# Refining a minibinder against a nucleotidyl transferase domain

The target is a polymerase nucleotidyl transferase domain-containing protein from Candidatus Bipolaricaulis anaerobius.

Target sequence: MDRGTVEAVRQYKDELRRLGIEPERVILYGSRAKGIVAEDKDIDLVVIASGFSRLNLRERLELLGMAAARIREPVQALGYTAEEYAALGEGTFVGDEVKPVGIEL

The site combines a helical face, running from L57 to A69, with a strand carrying Q76 to Y80 and the nearby F93. Charged residues, including D42, D44, E62 and R72, border it. The 87-residue binder meets it mainly through its first and second helices.

Starting binder, the initial lead: MSEELKEEIIYVETQIRQMKKNLKEVKGHPDLEYKKAQLKELRDFLKRLEKNVEENEELSEKFGKILEKYRKKIEEAEKEVEELLKQ

Co-folded model of the target and the binder:
């Protein structure tokens, strides 16, 4: 995994903290986790944080997108509590696309 | 181009990325009542983004078509869920 991706995720974690969300787990998936970076510049993350329990989907999207904008990186993030993430099995996007290939960062 | 406009472009781009990924995740969820609720939140998110973009001619020119595309995708997903809930 390239140094640019690792540094971007470190900066993203810092921005989430500044916005009031402690990122308890950050999981990289998608093309960057597979080493494919040529035409896909997106950084696909799952962020697991207990702080999301107080936010609805719109609020999570706005917060996650603001953090990405502040570091100017092409982050696409899904935000869950640990309980929400644990419940996502086969047949869901997370169960099929994240859990089999995800890399803890 | 001004630095303020550059920053707003980046912001809209990140919000579109968030919307795209989260719509895909929501559409794949098996629970219809959950999908209905989450699609409403995505529609509200998109409405706020559209309002921001529509207030600036340069942002409208750059992002108007992609936002229209995703508004239609969300509307289609909402209709599908509504139809399944009627059964």
């Amino acid at each position: 995994m390239d140094r640019g991706t690792v540094e971007a995720v470190r900066q993203y974690k810092d921005e989430l903290r500044r916005l009031g969300i402690e990122p308890e787990r950050v999981i990289l998936y998608g093309s960057r986790a597979k080493g494919i970076v040529a035409e896909d510049k997106d950084i696909d993350l799952v962020v697991i944080a207990s702080g999301f329990s107080r936010l609805n989907l719109r609020e999570r999207l706005e917060l996650l997108g603001m953090a990405a904008a502040r570091i100017r990186e092409p982050v696409q993030a899904l935000g869950y509590t640990a309980e929400e993430y644990a419940a996502l099995g086969e047949g869901t996007f997370v169960g099929d696309e994240v859990k089999p290939v995800g890399i803890e960062l | 181009m001004s630095e303020e406009l550059k920053e707003e472009i980046i912001y809209v781009e990140t919000q579109i990325r968030q919307m795209k990924k989260n719509l895909k995740e929501v559409k794949g969820h098996p629970d219809l009542e959950y999908k209905k609720a989450q699609l409403k939140e995505l529609r509200d998110f998109l409405k706020r983004l559209e309002k921001n973009v529509e207030e600036n001619e340069e942002l409208s020119e750059k992002f108007g078509k992609i936002l229209e595309k995703y508004r239609k995708k969300i509307e289609e997903a909402e209709k599908e869920v509504e139809e399944l809930l009627k059964q």

All structures and binding changes here are computed predictions, not laboratory measurements.

## Trial 1: Q15L, K21R, V26I, R48L

The swaps are Q to L at position 15, K to R at 21, V to I at 26 and R to L at 48. Predicted affinity decreases sharply. In the second helix, L48 cannot form arginine's salt bridge to target E62. In the first, R21 keeps the bridge to target D44 but leaves Q76 and F93. Positions 15 and 26 keep similar contacts, so the changes at 21 and 48 are likelier causes.

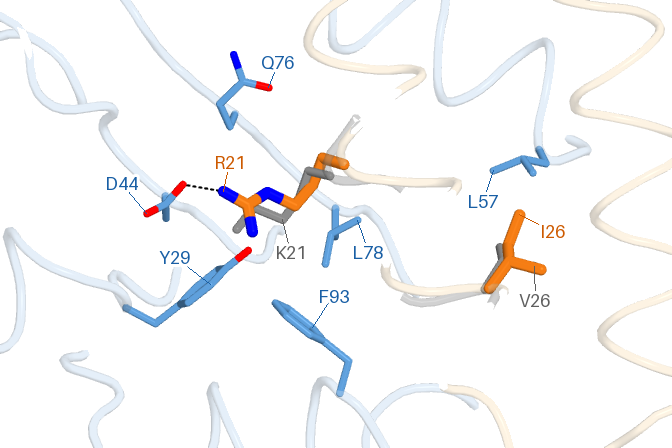
K21R and V26I near target D44, L57, Q76 and F93, with old side chains gray, new ones orange and target residues blue. Here and below, any dashes link polar atoms that lie close in one sampled model; the text goes by what most predictions agree on, which may be fewer bonds.

## Trial 2: I10T, E25K, P30A, E41R

Changing I to T at position 10, E to K at 25, P to A at 30 and E to R at 41 gives a large predicted loss. No reliable binding pose emerges. In the current lead, I10 rests on target A69 and R72, loop residue P30 touches T92, and E25 and E41 hydrogen-bond to Y80 and N56. The two charge reversals may disrupt those bonds.

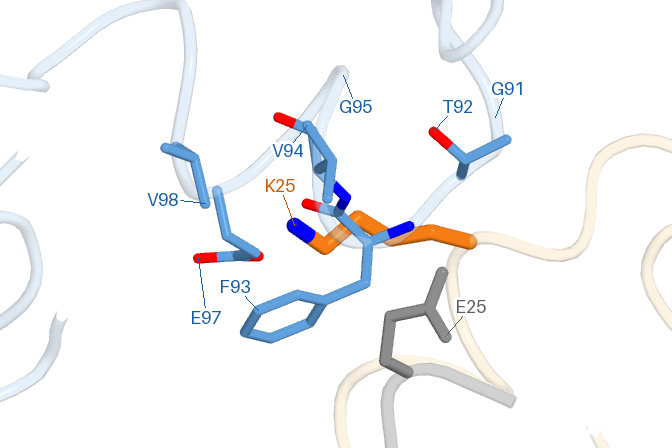
E25K overlaid on the earlier pose, near target T92, F93 and V94.

## Trial 3: Y11Q, R48Q

Y to Q at position 11, with R to Q at 48, is predicted to be deleterious. The binder's Y11 ring lies against target M66 and A69, whereas glutamine only grazes A69. Neutral Q48 loses the E62 salt bridge and finds no stable partner. Either change could matter.

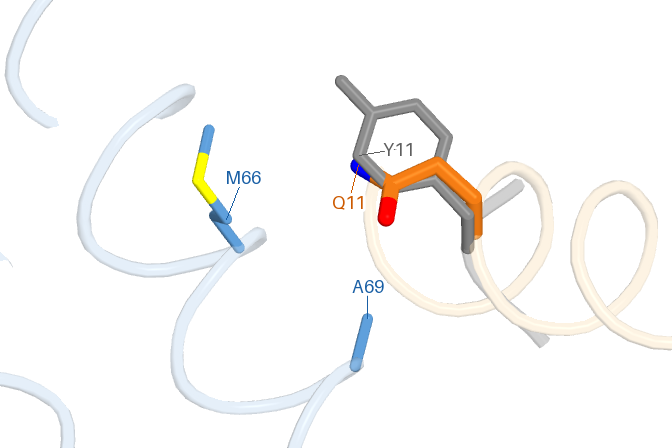
Y11Q beside target M66 and A69.

## Trial 4: E7F, E41D

E to F at position 7 and E to D at 41 bring a predicted gain. Early in the first helix, F7 trades a salt bridge with target R72 for nonpolar contact with A69. In the second helix, the shorter D41 hydrogen-bonds to the target's L57 backbone instead of N56. Added hydrophobic burial or the new bond could explain the gain. Both swaps carry forward into the current lead.

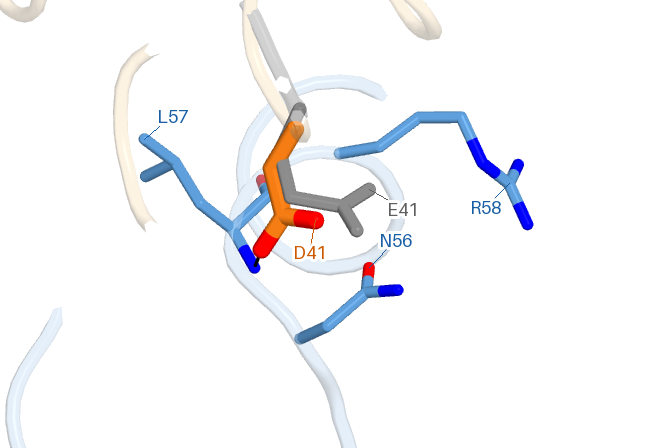
E41D beside target N56, L57 and R58.

## Trial 5: Y11F, F45Y

With Y to F at position 11 and F to Y at 45, predicted affinity decreases. One ring loses a hydroxyl and the other gains one, yet both keep their target partners: M66 and A69 for position 11, and R58, L61 and E62 for 45. Binder I10 and Q15 lose contacts, but the cause is unclear.

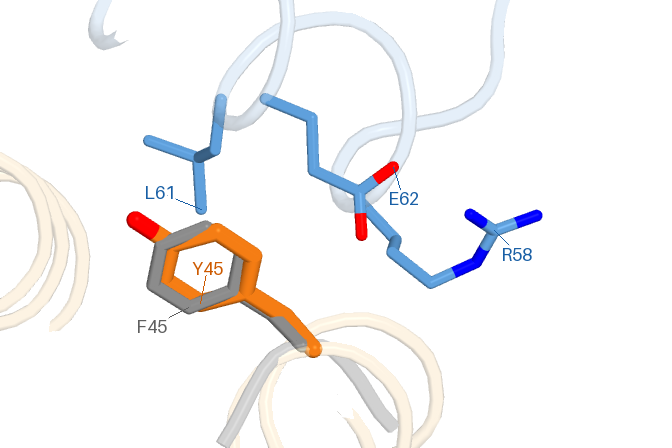
F45Y against target R58, L61 and E62.

## Trial 6: R17K, E25N

R to K at position 17 and E to N at 25 are together predicted to be neutral. K17 preserves the salt bridge to target D42 but leaves P74. N25 gives up L78, keeps the Y80 hydrogen bond and adds bonds to the backbone of F93 and V94. Lost packing at binder I10 and T14 may offset these additions. The current lead stays.

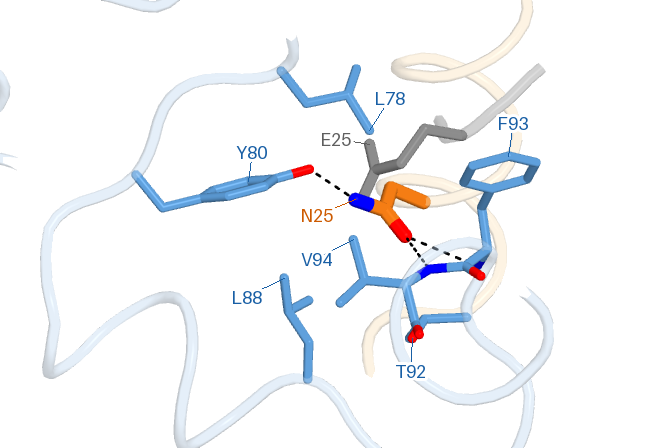
E25N among target Y80, F93 and V94.

## Trial 7: K21R, N22H, P30I, L42K

This trial swaps K to R at position 21, N to H at 22, P to I at 30 and L to K at 42. The predicted loss is large, and the binder cannot be placed with confidence. L42 normally meets target L57, a hydrophobic partner poorly suited to lysine's charge. Larger side chains at 21 and 22 might also crowd the target strand.

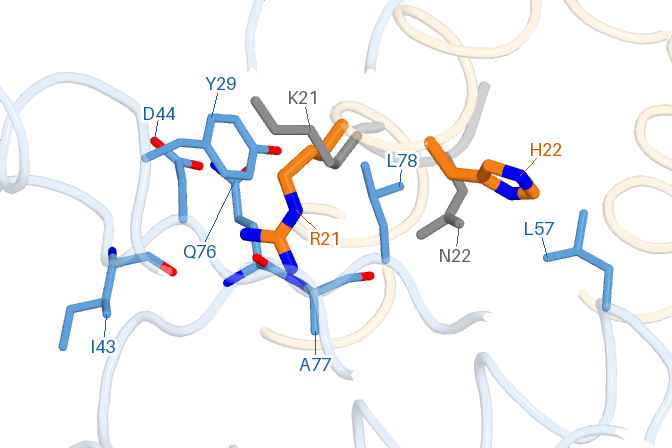
K21R and N22H overlaid on the earlier pose, near target D44, Q76, A77 and L78.

## Trial 8: I10T, Q15D, K20N, K24Q

I to T at position 10, Q to D at 15, K to N at 20 and K to Q at 24 are predicted to be strongly deleterious. The pose is again uncertain. In the current lead, I10, Q15 and K24 touch target A69, G65 and F93 respectively, while K20 has no steady partner. Shorter side chains may cover less surface, and threonine, aspartate and asparagine all tend to weaken helices.

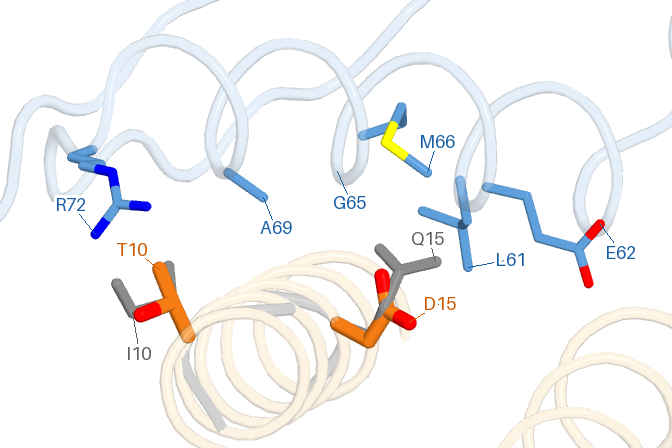
I10T and Q15D overlaid on the earlier pose, near target G65, A69 and R72.

## Trial 9: R17E, K21M

After R to E at position 17 and K to M at 21, predicted affinity decreases steeply. The original residues pair with target D42 and D44. E17 now makes no stable contact, and uncharged M21 retains only F93. The pose shifts, and binder F7 and I10 leave A69. The two positive charges probably help align the first helix.

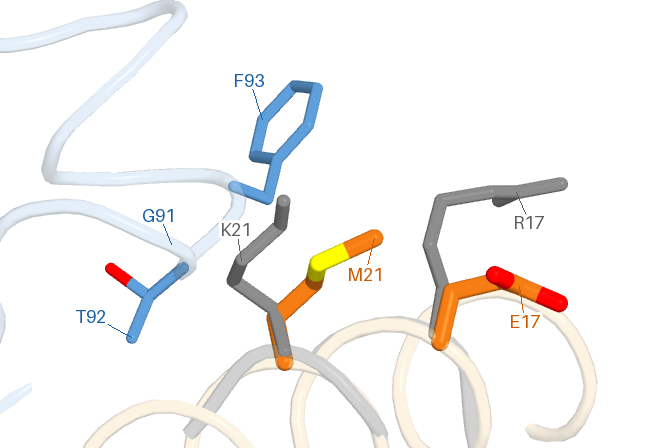
K21M and R17E with target G91, T92 and F93, the old binder overlaid on the new pose.

## Trial 10: F7Q, Q15N

A predicted loss follows F to Q at position 7 and Q to N at 15. Q7 gives up the ring's contact with target A69, and the shorter N15 only brushes L61 and G65. Binder Y11 also loses its packing and R17 its salt bridge, suggesting disturbance along the helix.

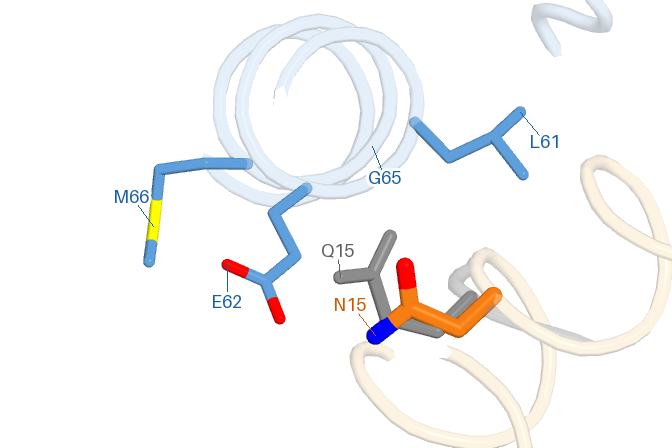
Q15N near target L61 and G65.

## Trial 11: F7L, Q18H, F45Y, R48S

Combining F to L at position 7, Q to H at 18, F to Y at 45 and R to S at 48 produces a large predicted loss. H18 keeps glutamine's hydrogen bond to the target's A77 backbone, and Y45 keeps its neighbors. However, L7 loses A69 and the small S48 loses the E62 bridge, making these the more evident suspects.

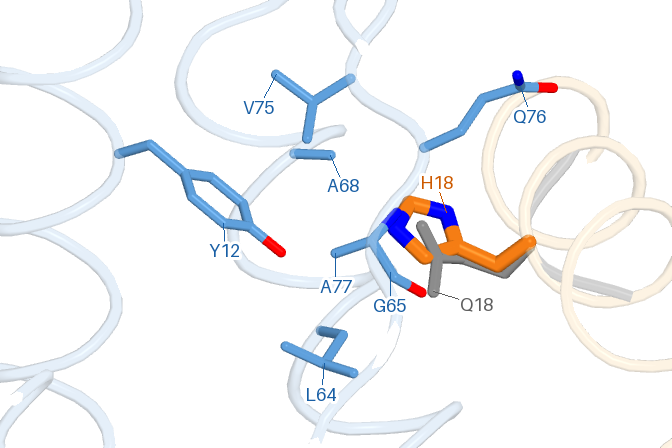
Q18H among target L64, G65, Q76 and A77.

## Trial 12: Q15D, F45W

Q to D at position 15 with F to W at 45 is predicted to be highly deleterious. D15 loses contact with target G65, and its charge may be unwelcome near E62. The bulkier W45 keeps R58 and L61 but leaves E62. Binder F7 and I10 also come off A69, so a bigger ring does not ensure better packing.

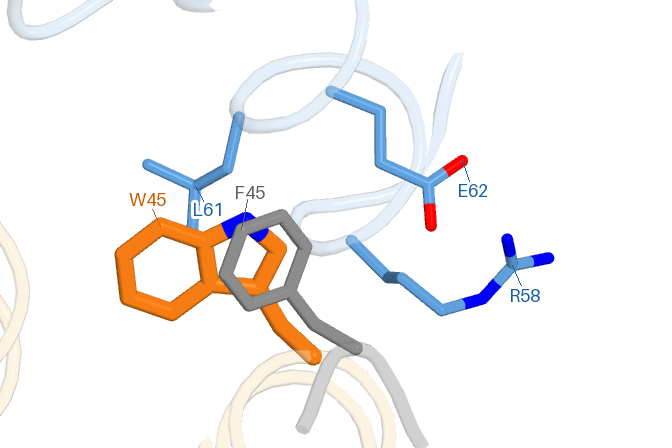
F45W beside target R58, L61 and E62.

## Trial 13: T14L, Q15H

Predicted affinity decreases greatly with T to L at position 14 and Q to H at 15. No dependable pose is found. Both original residues lie against target G65, and T14 also touches A68. Glycine and alanine let helices approach closely, so added bulk plausibly pushes them apart.

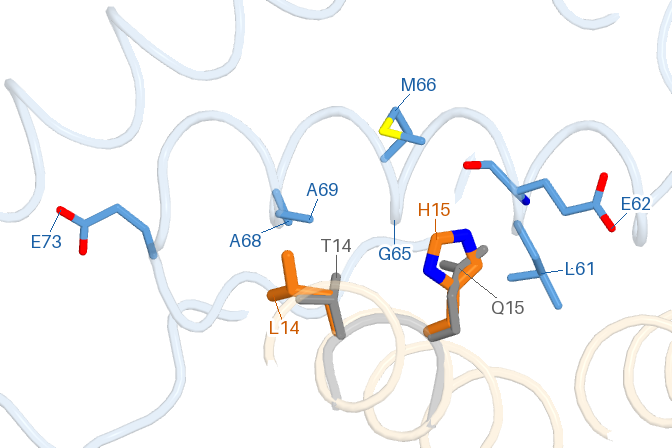
T14L and Q15H overlaid on the earlier pose, near target G65, A68 and A69.

## Trial 14: Y11I, R48Y

Y to I at position 11 and R to Y at 48 cause a large predicted loss. I11 retains target A69 but not M66. Y48 touches E62, yet has no charge to pair with it and leaves R58. Hydrophobicity alone appears insufficient at one or both positions.

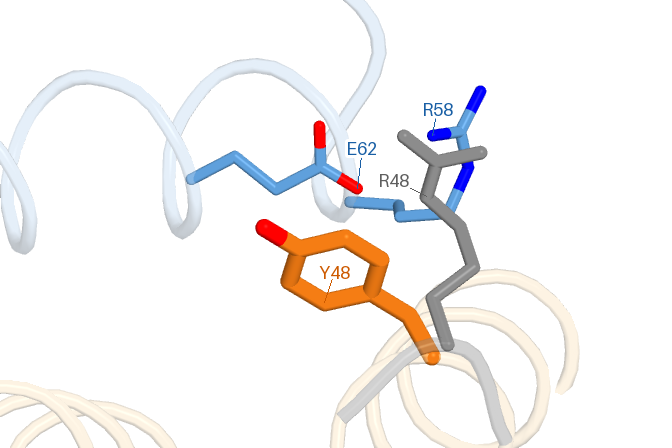
R48Y near target R58 and E62.

## Trial 15: Q15T, R17K, N22A, E25N

Q to T at position 15, R to K at 17, N to A at 22 and E to N at 25 are predicted to be beneficial. T15 only skims target L61 and G65. A22 exchanges asparagine's contacts with L61, A77 and L78 for one with L57. K17 and N25 behave as in trial 6, and binder F7 gains M66.

Since K17 and N25 were neutral as a pair, the gain probably involves position 15, 22 or both, perhaps by letting the helix settle differently. All four swaps join the current lead.

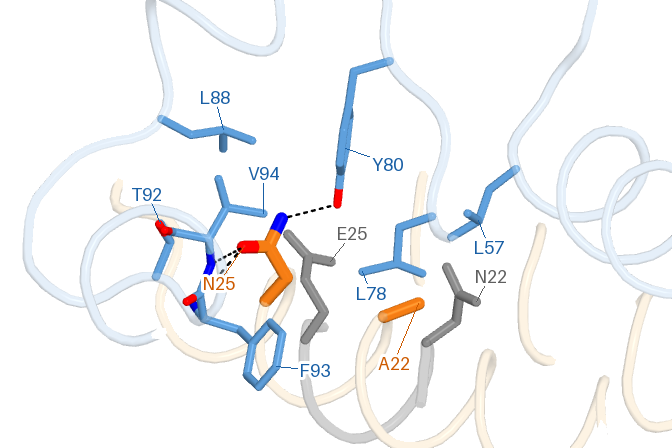
E25N and N22A near target L57, Y80, F93 and V94.

## Trial 16: K6R, K24E, L42F, R48K

K to R at position 6, K to E at 24, L to F at 42 and R to K at 48 yield a predicted loss. R6 brings positive charge close to target R72, while K48 keeps the E62 bridge but stops packing against R58. E24 still touches F93, and F42 adds L61. Repulsion or lost packing may outweigh that addition.

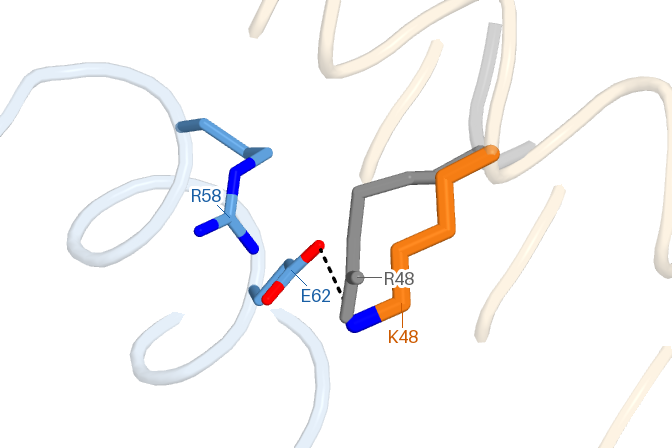
R48K beside target R58 and E62.

## The resulting design

The best design comes from trial 15 and carries E7F, Q15T, R17K, N22A, E25N and E41D. Its modelled interface is confident, and its predicted affinity exceeds that of the start.

Final binder: MSEELKFEIIYVETTIKQMKKALKNVKGHPDLEYKKAQLKDLRDFLKRLEKNVEENEELSEKFGKILEKYRKKIEEAEKEVEELLKQ

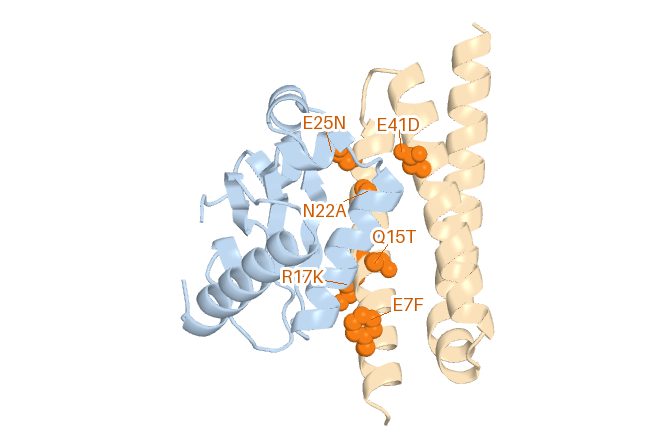
The final complex, with the target pale blue, the binder pale orange and changed side chains as orange spheres.

## What this target wants

Every trial combines swaps, so single-position preferences are inferences. In the binder's first helix, the predictions favor nonpolar cover from F7, I10 and Y11 over the target's G65 to A69 surface, with compact residues at 14, 15 and 22. They favor positive charges at 17 and 21 for target D42 and D44, and amides at 18 and 25 that bond to the target backbone.

In the second helix, they favor D41 and L42 against target L57, phenylalanine at 45 against L61, and arginine at 48 for E62. They argue against crowding target G65, placing aspartate at 15, enlarging the ring at 45, or removing the positive charges that pair with the target's acidic residues.